# Mutating a nanobody against an actinomycete DNA-binding protein

The target is a DNA-binding protein from Actinomycetes, possibly a single domain of it: MHQHSHDHCTMLTIVEAARILRVAVATTRYWRQIDYGPRSFKVGRHVRYWECEVRDWLQQLSSPPQRPVWAER

The starting nanobody, numbered sequentially along its chain: QVQLVESGGGLVQAGASLRLSCAASGSLDTVEIVELGWYRQAPGKQRELVAAIPDLGGAANYADSVKGRFTISRDRAKNMVYLQMNSLKPEDTAVYYCNFKYAYEDKLYESWGQGTQVTVSS

Co-folded model of the target and the binder:
């Protein structure tokens, strides 16, 4: 369960988010299309991320799943 | 470039099982694999998603029509992707295609295999 205040969190561009994720910007754009990856939002036309949410998503990715995956029984 | 070869198709009776395999080869070390999947196309119909899985640890996404019957899996060491198809129905008859989406520089590309025929008789 993750609850954050954004008072101490940096707002990132998609390029900055991709750098933290260590993936191509094209990968990050595709993830947005399929509603996968860290949460993003718009400020006007610009896609933004909260650094804390990007890092939390990475942390959850390294943990065991909390729900059964479709590939398992 | 990434080349994909499907195998495992055939003619089976309704209720049977099949396992499709997809072998990936080529410039795998120079690209960033993003998503792997299986699509199918029945005669006179558009190609549709069957199952897809993100390269980075996400849950698989399945078409509603196959949910609970089909399972996508992968073997990273062998560069293989599989589709286990159980409880096959005549409406599963189609050509099945393996698909890899990958990033190179700032662009997203995809590769398709040649397809493998699955025919399910009633």
């Amino acid at each position: 369960m993750h609850q954050h205040s954004h008072d101490h969190c940096t707002m990132l561009t998609i390029v900055e988010a991709a750098r933290i994720l260590r993936v191509a910007v094209a990968t990050t754009r595709y993830w947005r299309q399929i509603d996968y990856g860290p949460r993003s939002f718009k400020v006007g036309r610009h896609v933004r991320y909260w650094e804390c949410e990007v890092r939390d998503w990475l942390q959850q990715l390294s943990s065991p799943p909390q729900r059964p995956v479709w590939a398992e029984r | 470039q990434v080349q994909l070869v499907e195998s495992g198709g055939g003619l089976v009776q309704a209720g049977a099982s099949l396992r499709l395999s997809c072998a990936a080869s080529g410039s795998l070390d120079t690209v960033e694999i993003v998503e792997l999947g299986w699509y199918r196309q029945a005669p006179g119909k558009q190609r549709e998603l069957v199952a897809a899985i993100p390269d980075l640890g996400g849950a698989a996404n399945y078409a509603d029509s196959v949910k609970g019957r089909f399972t996508i899996s992968r073997d990273r060491a062998k560069n293989m992707v599989y589709l286990q198809m159980n409880s096959l129905k005549p409406e599963d008859t189609a050509v099945y295609y393996c698909n890899f989406k990958y990033a190179y520089e700032d662009k997203l590309y995809e590769s398709w295999g040649q397809g493998t025929q699955v025919t399910v008789s009633s």

All structures here are computer models, so every effect on binding is a prediction rather than a measurement.

## The CDR1 and CDR2 loops

What does E32D/A60T do? The nanobody's Glu32, in CDR1, lies against the target's Val23 and Ala24 and hydrogen-bonds to Thr27 and the Ala24 backbone, while Ala60, in CDR2, only grazes the target's Val69. The predicted effect is negative, and the mutant has no reliable placement. Aspartate keeps the charge but is one carbon shorter, so it may fall short of those partners, though Thr60 could also contribute.

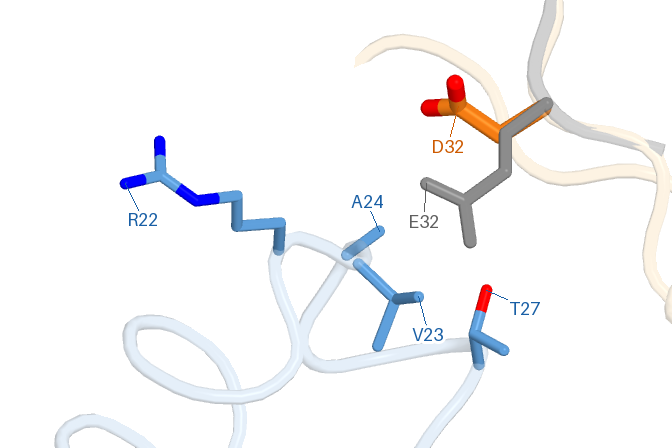
E32D, overlaid on the earlier pose, near the target's Arg22, Val23, Ala24 and Thr27, with the old side chain gray, the new one orange and target residues blue. Dashes in these pictures mark polar contacts in a single prediction; the discussion ignores those that don't recur across predictions.

How does P54I/A60G fare? In CDR2, Pro54 rests on the target's Tyr36, and Ala60 is at the fringe. The modelled interface improves, and this mutant becomes the parent, the design that further mutations build on. Ile54 touches the target's Ile34 as well as Tyr36, while Gly60 makes no lasting contact. A branched hydrocarbon plausibly covers this nonpolar patch better, although glycine's flexibility may help too.

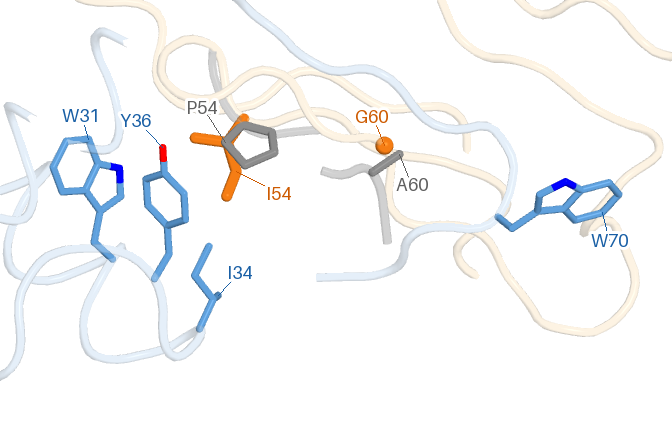
P54I/A60G with the target's Trp31, Ile34, Tyr36 and Trp70.

What happens with E32L/L56Y? Glu32 has its hydrogen bonds to the target's Ala24 and Thr27, and Leu56, in CDR2, leans on the target's Trp31. This mutant is a far poorer predicted binder, with no trustworthy pose. Leucine cannot make glutamate's side-chain hydrogen bonds, and tyrosine may be too large beside Trp31; either could be responsible.

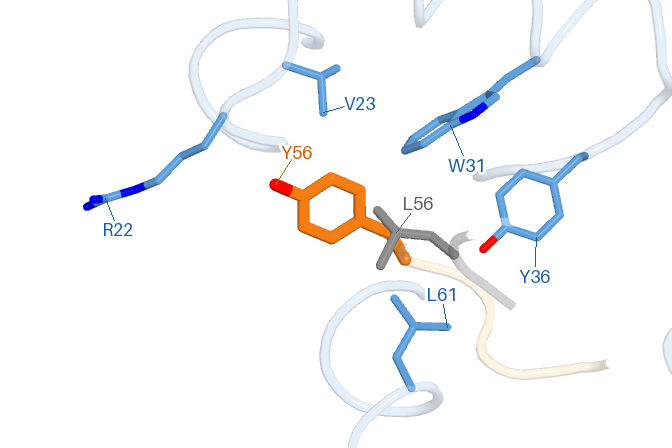
L56Y among the target's Arg22, Val23, Trp31, Tyr36 and Leu61.

And E35D/A103Q? Glu35, in CDR1, both hydrogen-bonds to the target's Tyr30 and lies against it, while Ala103, in CDR3, brushes the target's Ala24, Ala26 and Thr27. The pair comes out far behind in the prediction, and its position on the target is uncertain. The shorter acid may miss Tyr30, or glutamine may crowd a space that suits alanine.

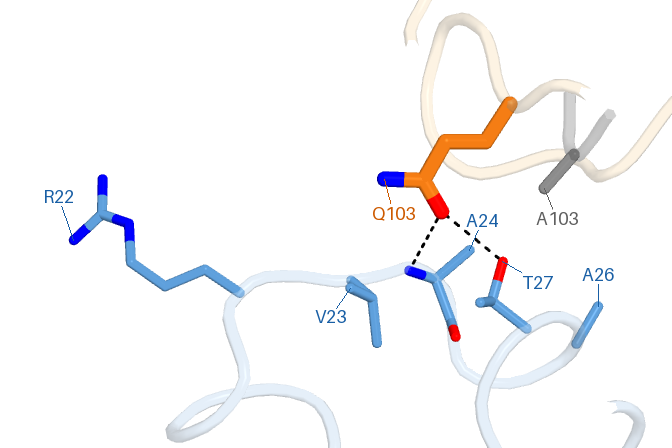
A103Q beside the target's Arg22, Val23, Ala24, Ala26 and Thr27.

Where does E32P/L56F land? It replaces the same Glu32 that bonds to the target's Ala24 and Thr27, and the Leu56 that meets Trp31. The modelled interface deteriorates, leaving no dependable pose. Proline has no polar side chain to offer and restricts the loop's backbone, so the effect of the phenylalanine is hard to read.

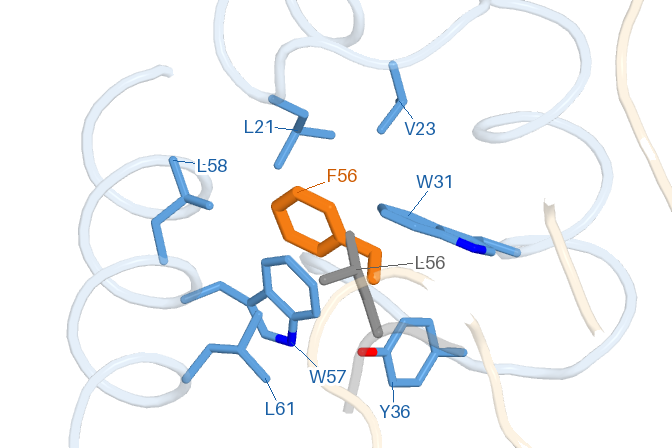
L56F with the target's Leu21, Val23, Trp31, Tyr36, Trp57, Leu58 and Leu61.

What about V34P/I53W/I54E? The nanobody's Val34 sits against the target's Thr27 and Tyr30, Ile53 has no consistent target contact, and Ile54 covers the target's Ile34 and Tyr36. The predicted effect is strongly negative, and the complex is poorly defined. A charge on a nonpolar patch, a proline in CDR1 and a bulky tryptophan in CDR2 are all plausible causes.

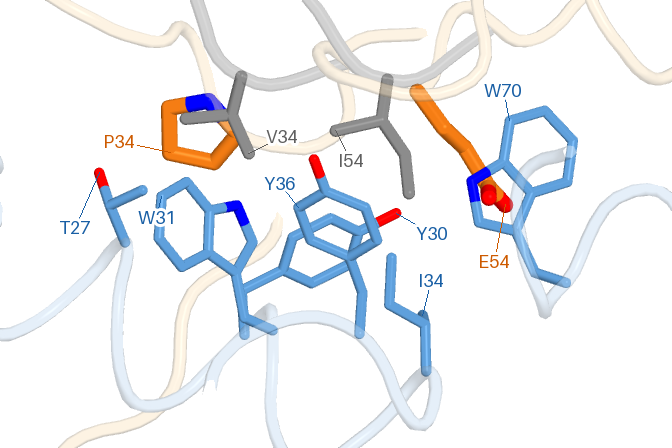
I54E and V34P near the target's Thr27, Tyr30, Trp31, Ile34, Tyr36 and Trp70.

## Around the target's Tyr30

What does E35L do by itself? The parent's Glu35 gives the target's Tyr30 both a surface to rest on and a hydrogen-bond partner. The mutant falls far behind in the prediction and cannot be placed with confidence. Here a single mutation accounts for the loss. Leucine could still cover a ring, which suggests that glutamate's precisely positioned carboxylate is what matters.

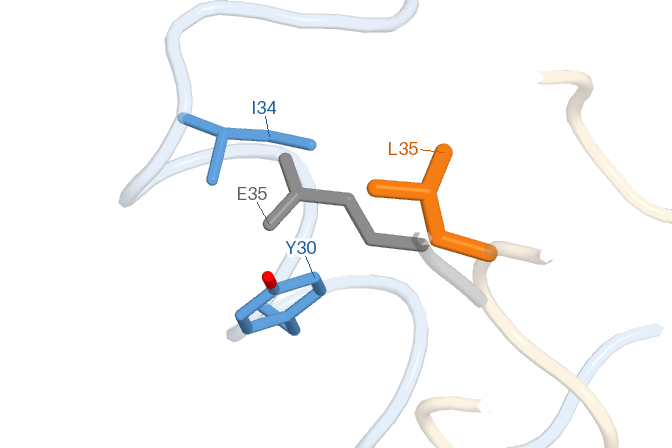
E35L next to the target's Tyr30 and Ile34.

How does E35V/K101V compare with the parent? Glu35 and CDR3's Lys101 both contact the target's Tyr30. The modelled interface deteriorates sharply, with no settled pose. Valine is short and nonpolar, so it probably replaces neither glutamate's hydrogen bond nor lysine's long reach. Since changing Glu35 alone can be this costly, the result says little about Lys101.

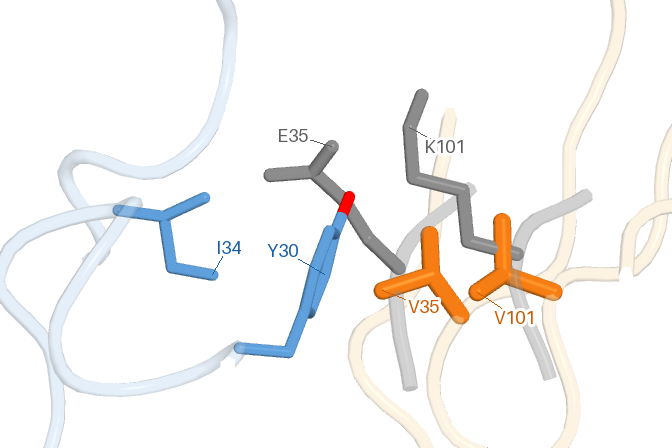
E35V/K101V with the target's Tyr30 and Ile34.

## Glu32 and the CDR3 loop

What is the effect of E32P alone? Glu32 touches the target's Val23 and bonds to Thr27 and the Ala24 backbone. This mutant is a poorer predicted binder, again without a reliable pose. The proline therefore does harm without L56F. Lost hydrogen bonds are a likely reason, perhaps together with a stiffer loop.

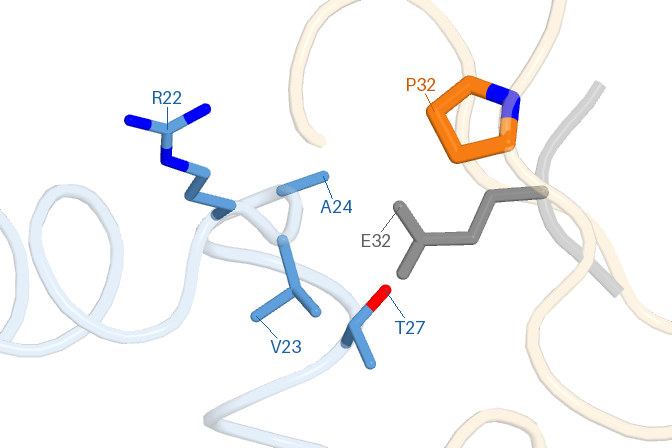
E32P beside the target's Arg22, Val23, Ala24 and Thr27.

What comes of E32F/I54W/D106V? Besides Glu32 at the target's Ala24 and Thr27, and Ile54 at Ile34 and Tyr36, this changes CDR3's Asp106, which hydrogen-bonds to the target's Ala26 backbone and forms a salt bridge with Arg29. The predicted effect is heavily negative, and no convincing pose emerges. Losing both acids probably strips away polar anchors, and tryptophan may overfill position 54, but the causes cannot be separated.

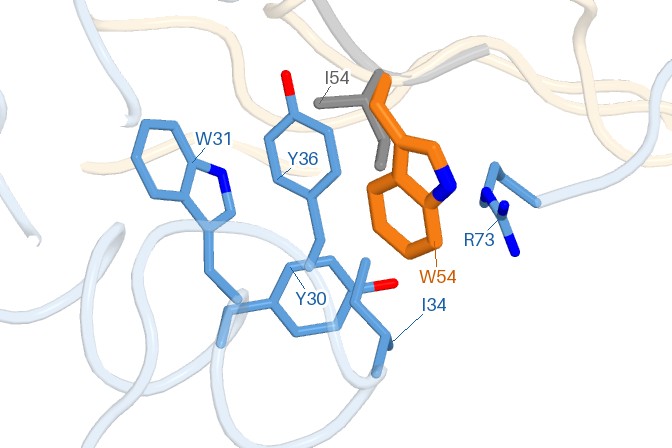
I54W, overlaid on the earlier pose, with the target's Tyr30, Trp31, Ile34, Tyr36 and Arg73.

And E32W/D106L, which leaves Ile54 in place? Glu32 and Asp106 bond to the target's backbone at Ala24 and Ala26, respectively, where a helix begins. The mutant comes out far behind in the prediction, its placement unresolved. The start of a helix exposes backbone NH groups that suit carboxylates, and neither tryptophan nor leucine can accept a hydrogen bond through its side chain. That may explain the loss.

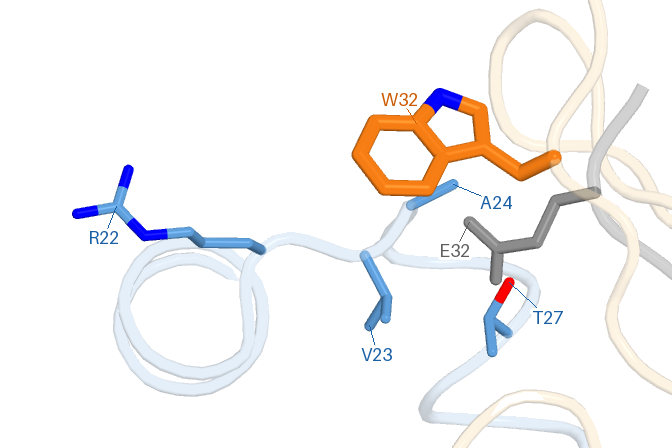
E32W near the target's Arg22, Val23, Ala24 and Thr27.

How does E32I/K101T/K107Y turn out? Glu32 bonds to the target's Ala24 and Thr27, Lys101 lies on Tyr30, and Lys107 just skims Ala26. It is a much poorer predicted binder, and the model offers no firm pose. Like every Glu32 replacement so far, isoleucine likely disrupts the hydrogen bonding, and threonine may be too short for Tyr30. The share of Tyr107 is unknown.

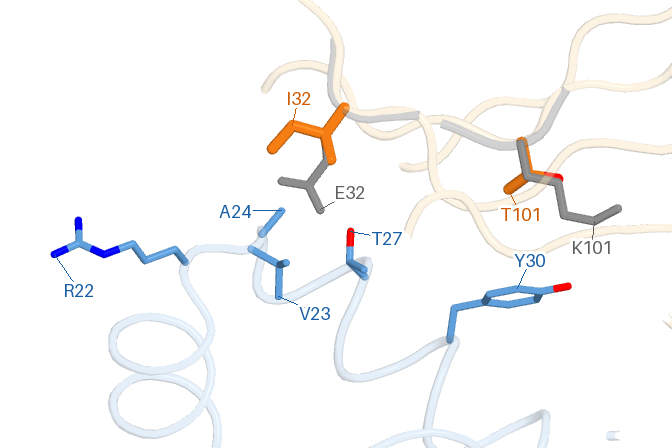
E32I and K101T, overlaid on the earlier pose, with the target's Arg22, Val23, Ala24, Thr27 and Tyr30.

What does Y109R change? Tyr109, in CDR3, has no regular contact with the target. The predicted effect is positive, and Arg109 joins the parent. The arginine makes no regular contact either, so the contacts do not explain the gain.

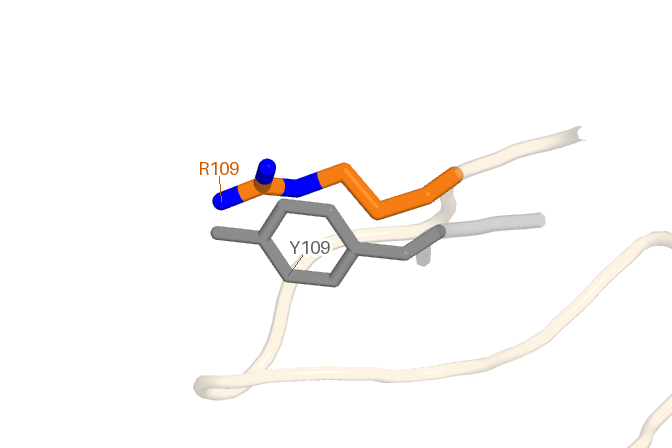
Y109R, with no target residue close enough to be drawn.

## From the target's Thr27 to Tyr36

What happens with V34H? The nanobody's Val34 nestles against the target's Thr27 and Tyr30. The modelled interface deteriorates greatly, and the pose becomes uncertain. Histidine is larger and more polar than valine, and probably fits badly against this face of the helix. The earlier proline here also came with a large loss, though among other mutations.

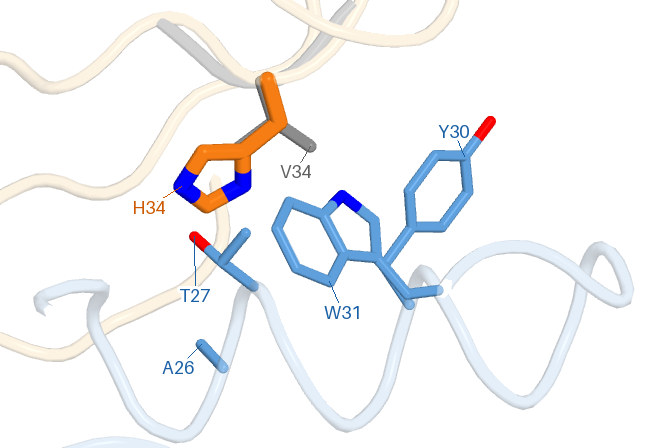
V34H, overlaid on the earlier pose, among the target's Ala26, Thr27, Tyr30 and Trp31.

How does G57D fare? Gly57, in CDR2, makes only glancing contact with the target's Tyr36 and Leu61. The mutant comes out ahead in the prediction and becomes the parent. Asp57 hydrogen-bonds to Tyr36 and presses against both residues. The pose also shifts, bringing the nanobody's Leu56 onto the target's Trp57 and its Tyr62 onto the target's Trp70. The gain may come from the new side chain's contacts, the repositioning or both.

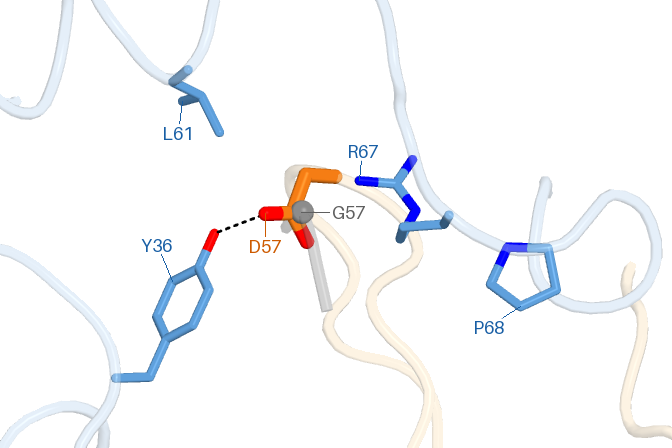
G57D with the target's Tyr36, Leu61, Arg67 and Pro68.

What about L56I/D57G/A59R? Leu56 now rests on the target's Trp31, Trp57 and Leu61, Asp57 holds Tyr36 and Leu61, and Ala59 has no stable contact. This mutant is a better predicted binder and takes over as parent, so Asp57 is dropped. Ile56 contacts the target's Trp31 and Trp70, and its backbone hydrogen-bonds to Tyr36. Arg59 lies along Tyr36 and bonds to the backbone of the target's Ile34 and Asp35. Gly57 returns to a light touch, and the nanobody's Tyr62 leaves Trp70.

Arginine plausibly suits this spot because the end of a helix exposes carbonyl oxygens, which its long side chain can reach. Still, no mutant separates its contribution from the other changes.

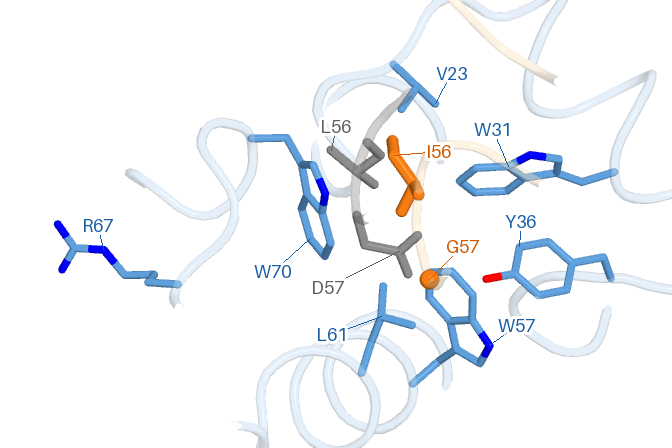
L56I and D57G with the target's Val23, Trp31, Tyr36, Trp57, Leu61, Arg67 and Trp70.

What does K107M do? Lys107, in CDR3, only skirts the target's Ala26. The predicted effect is about neutral, and the parent keeps its lysine. Methionine makes the same faint contact, suggesting that the charge at this peripheral position matters little.

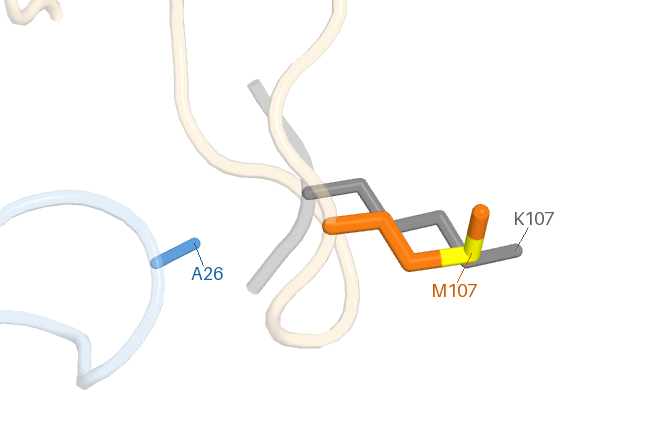
K107M beside the target's Ala26.

## What the target wants from a binder

The best design carries P54I/L56I/A59R/A60G/Y109R. It is a far better predicted binder than the starting nanobody, and its interface is modelled with confidence.

Its sequence is: QVQLVESGGGLVQAGASLRLSCAASGSLDTVEIVELGWYRQAPGKQRELVAAIIDIGGRGNYADSVKGRFTISRDRAKNMVYLQMNSLKPEDTAVYYCNFKYAYEDKLRESWGQGTQVTVSS

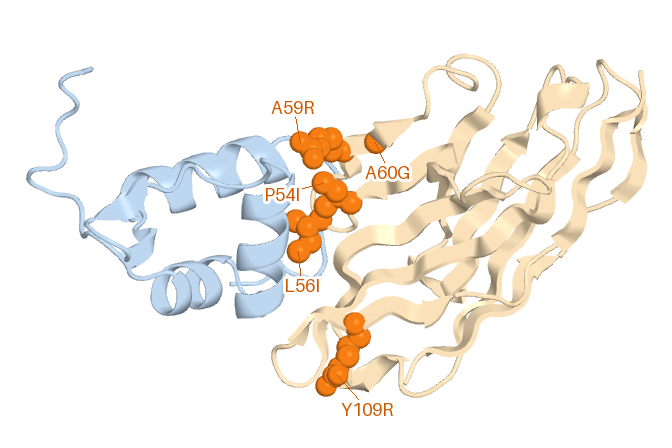
The whole final complex, with the target pale blue, the nanobody pale orange and side chains that differ from the start as orange spheres.

The predictions favor keeping CDR1's Glu32, Val34 and Glu35, each supported by a single mutant that lost ground. Glu32 bonds to the target's Ala24 backbone and Thr27, Val34 provides a compact nonpolar fit against Thr27 and Tyr30, and Glu35 bonds to Tyr30. In CDR3, Lys101 and Leu108 also lie on Tyr30, while Asp106 finishes bonded to the target's backbone at Val25 and Ala26. These look worth keeping, although Lys101 and Asp106 were never changed alone and Leu108 was never changed at all.

In CDR2, the models favor branched nonpolar side chains at 54 and 56, facing the target's Ile34, Tyr36, Trp31 and Trp70, plus a partner for the Tyr36 region. Asp57 provides one, and the preferred combination uses Arg59. Arg109 is favored for reasons the contacts leave open, and position 107 tolerates methionine.

The predictions argue against nonpolar replacements for the interface acids and against histidine at 34. On weaker evidence from combined mutations, they also disfavor shortening either glutamate, adding a charge at 54, and placing aromatic rings at 54 or 56.